# A minibinder against a Cellulomonas DUF306 domain-containing protein

Target, the DUF306 domain-containing protein from Cellulomonas: MRAGARAHGIRRAVRAGGAAATVLVVAACGTDSEAGFGMPTQQSVGQVPGERSDVEGVLRVEANGCFTLELDDGTRPWVVWPAGTTMDAEAAVLGTTRATDGDRLAGRGVLVDASALPGWENADSYAHAFGAFCDAEAVGVVALDEVDRR

Starting minibinder, 71 residues: NEFKKKIKKMTEEELLKEARRLFREMYELDRRIQENPGTEEAEEAKKKFREANREFRVYHEEFKRQEREAQ

Structure prediction before any mutation:
Amino acid sequence: MRAGARAHGIRRAVRAGGAAATVLVVAACGTDSEAGFGMPTQQSVGQVPGERSDVEGVLRVEANGCFTLELDDGTRPWVVWPAGTTMDAEAAVLGTTRATDGDRLAGRGVLVDASALPGWENADSYAHAFGAFCDAEAVGVVALDEVDRR
Amino acid sequence: NEFKKKIKKMTEEELLKEARRLFREMYELDRRIQENPGTEEAEEAKKKFREANREFRVYHEEFKRQEREAQ
């Protein structure tokens, strides 16, 4: 499932182009385009500053592939993961923890506006480009130091 | 011009596909920059990153425009 908006009946949506559907569909199962797409971590984006607190929410995988954390107040800040977090298909993986859309996460981190991201003033920085792609200006950022699935 | 005309005709799914492709390219270029700081390879990768980011912003802005119209 690429994004939360996908319906069950269309899980095999790679039929556009039509030609080598069977071969391309098989290649999508663990080596597909989402693996290695880019995991926004406090290593790749940069260390996000601010006072840490406990954070908890429901992980969401947006239609564009961005991870957001749906908080109890209904907001969905963009997630910047701990260093070492990787992406496997549509899951975030850190150590033995594997988290997908709909999983409840708990951990420690910081909630900031996008403008607090390292290098935000430079529109060509990785943090700005990634944050803009994931609507961080509108939804804010939650940077996680620690995270576990409940 | 021709690029803008192409963009206006793209569906939401097509725009996302192109934005994701460019974002993967940017991710890989950033990795090369961080692995080889201060080298000529890193400077070339920064240039390519800026070029990819400009195109990415065009697709992303059109995607957001279409999202607003669907509301």

The site on the target included a mostly loop stretch with S33, G36, F37, G38, Q43 and S44, the pair N64 and G65, and a segment from A123 to D135. In that segment, a loop carrying A123, D124 and S125 led into the helical residues Y126, A129, F130, A132 and F133.

All structures here were predicted, and each outcome came from comparing computed interfaces, with nothing measured. Each step mutated the best design so far, beginning with a starting binder that could not be placed reliably on the target.

## Along binder helices 2 and 3

Step 1 combined R24→Y and M26→S in helix 2 and came out behind the starting design in the prediction. It exchanged a positive charge for an aromatic ring and a hydrophobic side chain for a small polar one. Neither design had a dependable pose, so contacts could not explain the result.

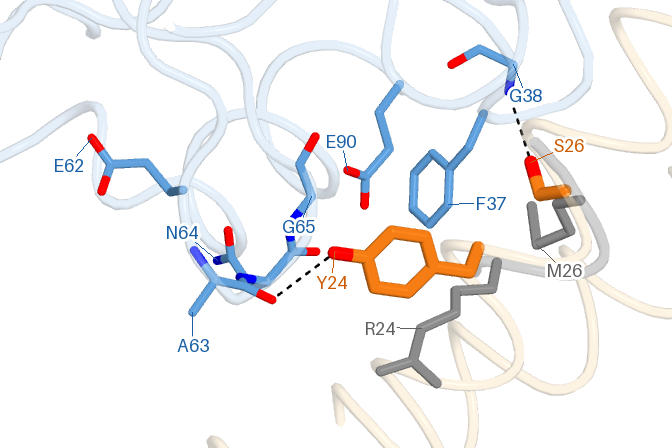
R24→Y and M26→S near target F37, N64 and G65, with the old binder laid onto the new pose, old side chains in gray, new ones in orange and target residues in blue. Each close-up shows one of several predicted models, with close polar atoms joined by dashes; the text follows the consensus of the predictions, so the two can differ.

In step 2, D30→K in helix 2 and K64→R in helix 3 made the modelled interaction weaker. The first mutation reversed a charge and the second preserved one. The binder's placement remained uncertain, and neither could be singled out as the cause.

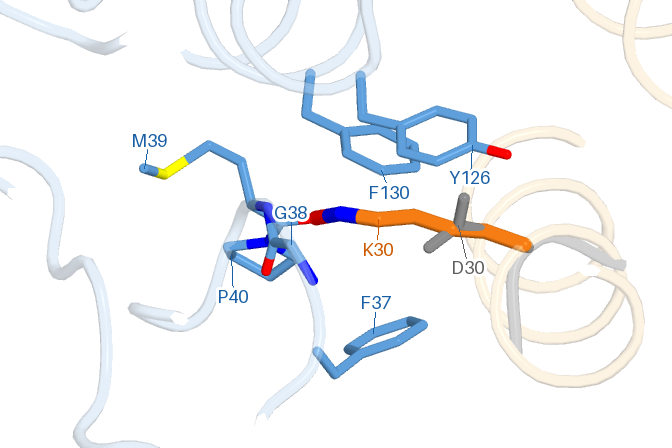
D30→K with target F37, M39, Y126 and F130, the old binder overlaid on the new pose.

Step 3, L16→V in helix 2, left computed binding about the same. The shorter, branched hydrophobic side chain did nothing to settle the pose, and the starting design was retained.

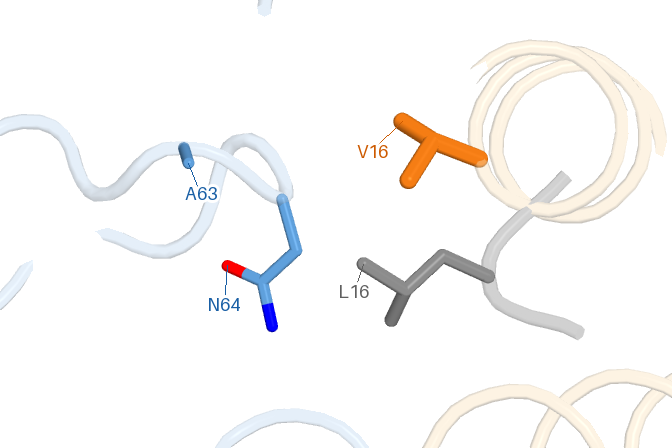
L16→V beside target A63 and N64.

Step 4 paired A19→Y in helix 2 with R57→M in helix 3, and computed binding went down. A large ring was added and a charge removed, but there was still no trustworthy interface in which to read their effects.

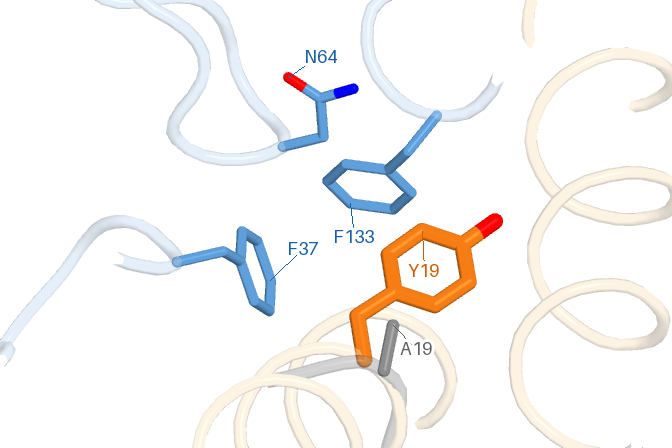
A19→Y with target F37, N64 and F133, the old binder overlaid on the new pose.

Step 5 introduced R20→K and E35→D, both in helix 2, and the modelled interaction got stronger. The binder now had a credible pose, with K20 lying against target F37 and N64, while D35 made no lasting contact. Both mutations kept their charge and shortened the side chain. Lysine's flexible hydrocarbon stem can rest on an aromatic ring, which suggested a role for K20, although the two mutations were never separated. Both were carried forward.

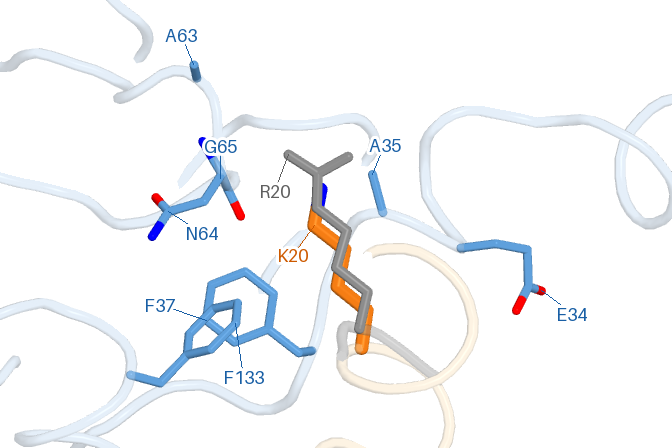
R20→K among target E34, F37, N64 and F133.

## The D124 loop and the surface around F133

In step 6, R50→Y in helix 3 scored below the new best design so far. R50 had rested against target D124, and with tyrosine the pose became uncertain again. A positive side chain may have suited that acidic neighbor better than a neutral ring, although the modelled contact was packing rather than a salt bridge.

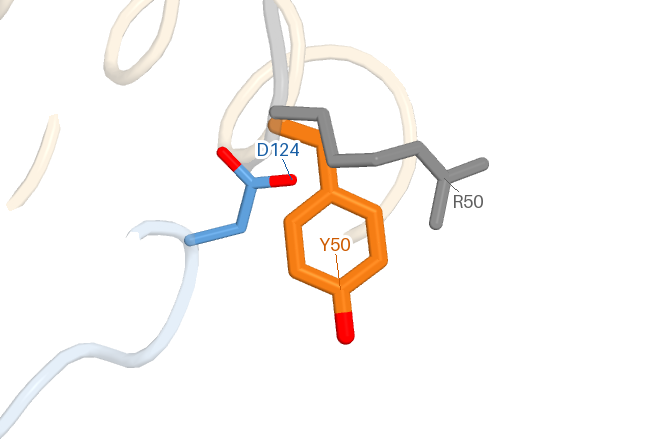
R50→Y next to target D124.

Step 7, A19→L in helix 2 with F49→A in helix 3, was predicted to be highly damaging. A19 had only grazed target F133, whereas F49 had lain across target D124, S125 and Y126. The variant could not be placed with confidence. Removing the ring probably cost packing surface, and leucine may have crowded F133, but their shares of the loss were unknown.

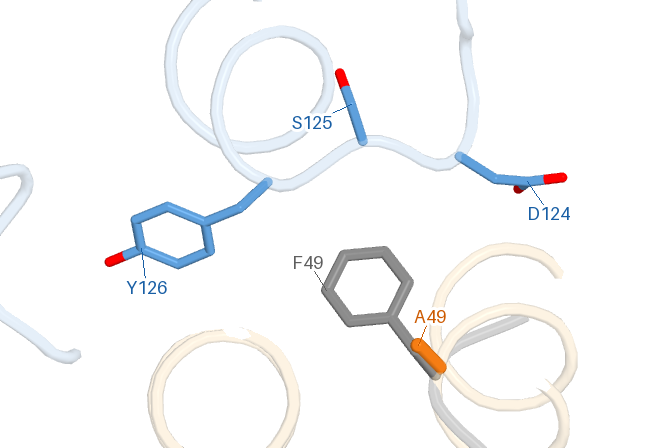
F49→A with target D124, S125 and Y126, the variant overlaid on the earlier design's pose.

With N53→R alone, in helix 3, computed binding went down sharply in step 8. N53 had formed hydrogen bonds to target D124 and the backbone of A123, and the arginine variant had no reliable pose. Offering a positive charge to D124 was therefore not enough. The likely requirement was a compact amide, able to donate and accept hydrogen bonds at short reach.

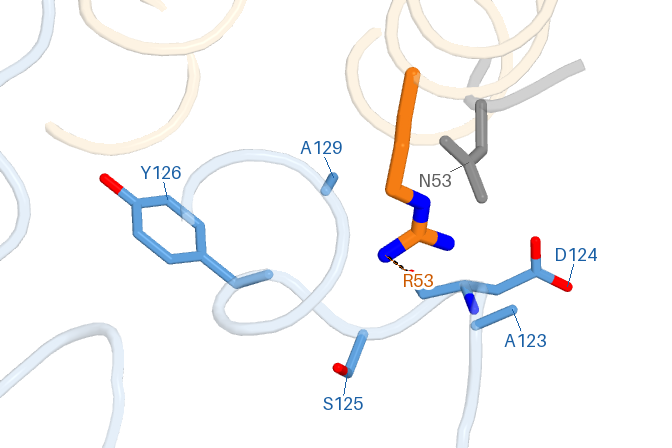
N53→R beside target A123, D124, S125, Y126 and A129.

Step 9 made L16→A and R24→L in helix 2 and came out far behind in the prediction. L16 had packed against target N64 and F133, and R24 had formed a salt bridge with target E34. Alanine offered less hydrophobic surface and leucine could not pair with a charge, so either change might explain why the pose was no longer well defined.

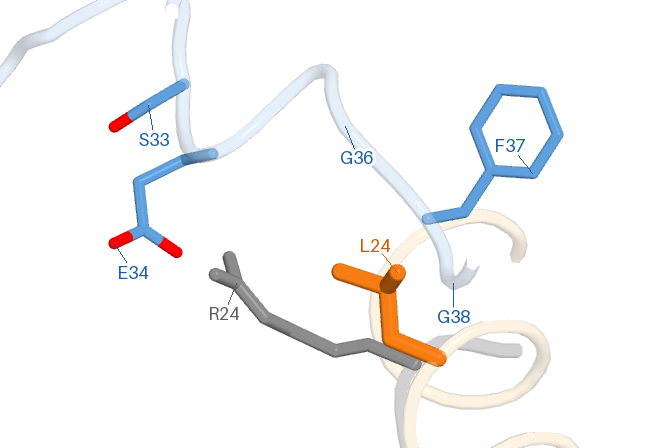
R24→L with target E34, G36 and F37, the variant overlaid on the earlier design's pose.

## Binder positions 23 and 53

In step 10, F23→L in helix 2 made the modelled interaction much stronger. Leucine touched the same target residues as phenylalanine had: F37, A129, F130 and F133. Nearby, binder K20 gained packing against target F133, and binder M26 against target A129. The smaller side chain plausibly fitted better among the target's rings and let its neighbors settle closer. L23 joined K20 and D35 in the best design so far.

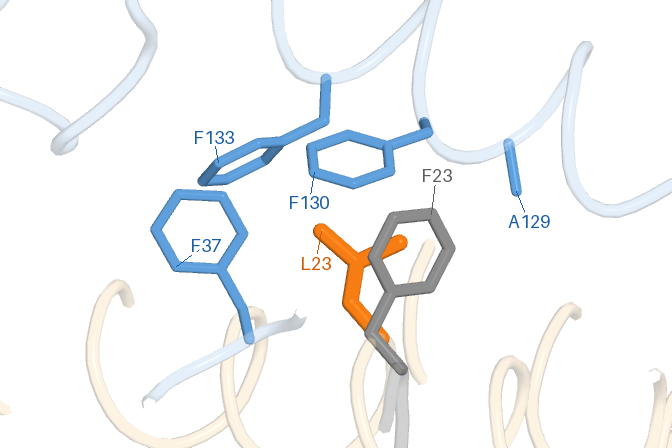
F23→L among target F37, A129, F130 and F133.

Step 11 combined R31→T in helix 2 with N53→V in helix 3 and scored far below that design. Position 31 had no persistent target contact in either form. Valine still touched target D124, but its nonpolar side chain could not make the hydrogen bonds of N53.

The binder also shifted. Its D30 lost contact with target Y126, and its F49 and R50 came away from target D124. A new backbone hydrogen bond from binder R24 to target F37 and a salt bridge from binder R57 to target D124 did not compensate. Together with step 8, this pointed to the amide at position 53, though R31→T could have contributed.

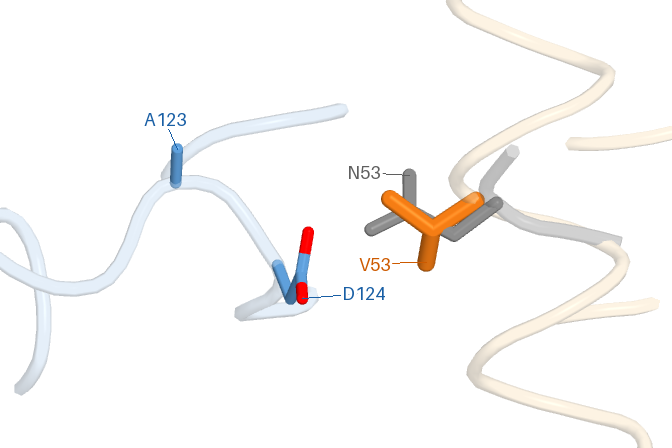
N53→V with target A123 and D124, the old binder overlaid on the new pose.

Step 12, L23→G in helix 2, sent computed binding far down. Where leucine had packed into the hydrophobic patch, glycine only brushed target F37 and F130. The pose moved, bringing binder A19 onto target F133 and binder M26 and F56 onto target F130. Meanwhile, binder L16 and K20 lost F133, and K20 lost its hydrogen bond to the target's N64 backbone. Position 23 appeared to have a preferred size, with phenylalanine too bulky and glycine leaving a gap, and perhaps also loosening the helix.

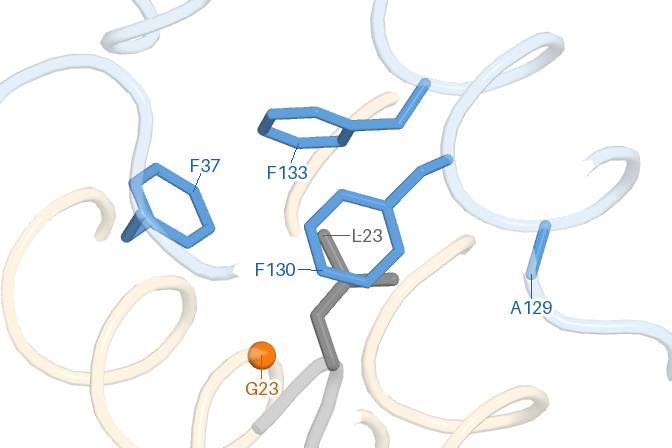
L23→G facing target F37, A129, F130 and F133.

## Around target Y126, Q43 and S44

Step 13 brought Y27→G and R31→Q into helix 2 and came out ahead in the prediction. Y27 had packed against target Y126, which glycine scarcely reached, while Q31 made a glancing contact with target Q43 where arginine had made no steady one. These contacts did not explain the gain. Relief of crowding near Y126 was one possibility, but neither mutation was tested alone. Both were kept.

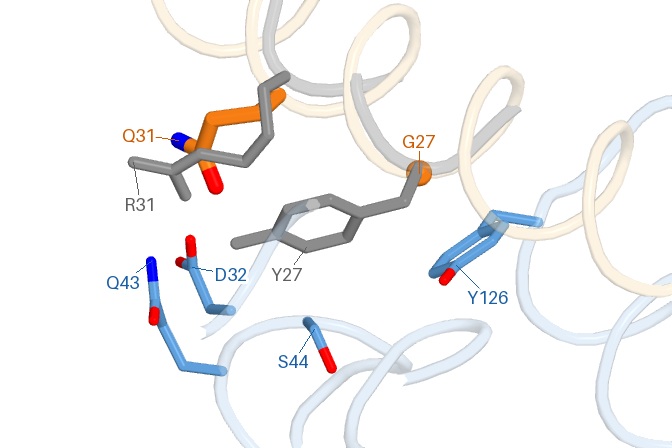
Y27→G and R31→Q with target D32, Q43, S44 and Y126.

In step 14, the helix 2 mutations E25→Q and Q34→N weakened the modelled interaction relative to the updated design. Position 25 had no regular target partner before or after losing its charge. Shortening binder Q34 removed a faint contact with target S44, and the pose shifted. Such small contact changes left the cause unclear.

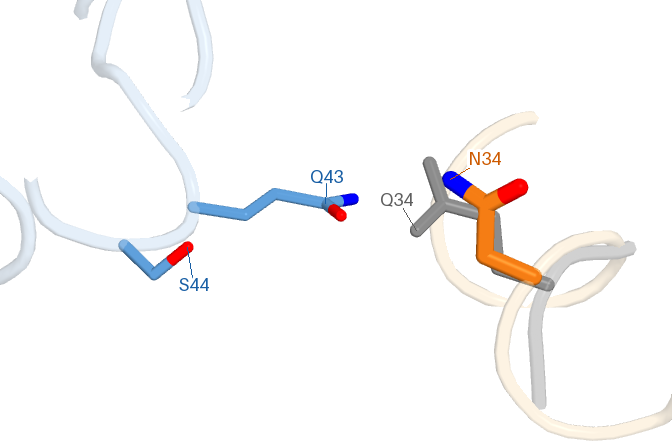
Q34→N near target Q43 and S44.

## The F37 and D124 loops

Step 15, R24→P in helix 2 with F49→H in helix 3, was predicted to be very damaging. By this stage R24 lay against target F37 and formed a hydrogen bond to the backbone of target G36, and proline kept only the packing. H49 touched target S125 and bonded to the D124 backbone, but lacked phenylalanine's packing against D124 and Y126. Binder N53 also lost its hydrogen bond to D124. Proline may have distorted the helix, and the smaller, more polar histidine may have covered the loop less well.

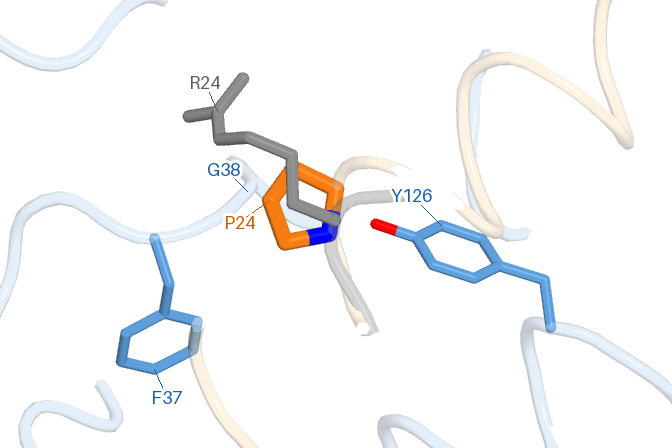
R24→P with target F37, G38 and Y126, the old binder overlaid on the new pose.

Step 16 paired K20→R in helix 2 with R50→Y in helix 3 and scored below the best design so far. R20 retained contact with target F37 and F133 and the hydrogen bond to the N64 backbone, but packed against target E34 instead of N64. Y50 still touched target D124. Elsewhere, binder M26 lost target A129, and binder F49 lost target D124 and S125, suggesting a poorer fit beyond the mutated positions. The result agreed with steps 5 and 6 without isolating either mutation.

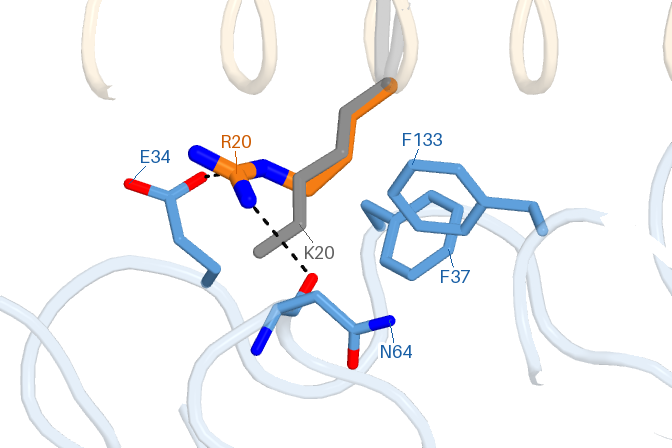
K20→R with target E34, F37, N64 and F133, the old binder overlaid on the new pose.

## The whole interface

The overall best was the design from step 13, carrying R20→K, F23→L, Y27→G, R31→Q and E35→D. It scored far above the start, and its interface was predicted with confidence.

Final sequence: NEFKKKIKKMTEEELLKEAKRLLREMGELDQRIQDNPGTEEAEEAKKKFREANREFRVYHEEFKRQEREAQ

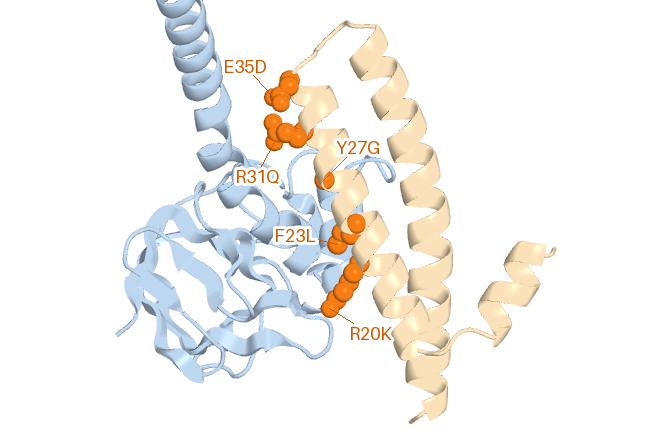
The final complex, with the target in pale blue, the binder in pale orange and side chains that differ from the start as orange spheres.

The predictions favored a binder that covered the target's hydrophobic patch of F37, A129, F130 and F133. At binder position 23, a medium-sized leucine did far better than either phenylalanine or glycine. Binder L16, M26, F56 and H60 supplied packing around it, although F56 and H60 were never varied. The long, basic K20 and R24 both rested on target F37 and formed hydrogen bonds to the target backbone, at N64 and G36 respectively.

Along the target's A123 to Y126 stretch, the predictions favored a phenyl ring at binder position 49, arginine over tyrosine at 50 and a short hydrogen-bonding amide at 53. Binder R57 added a hydrogen bond to the A123 backbone, and binder D30 lay against Y126. A large side chain at 27 was dispensable, at least alongside Q31.

The clearest choices to avoid, judged by single mutations, were phenylalanine or glycine at 23, tyrosine at 50 and arginine at 53. With less certainty, because they came in pairs, the predictions also argued against valine at 53, alanine at 16, and the tested replacements for R24 and F49.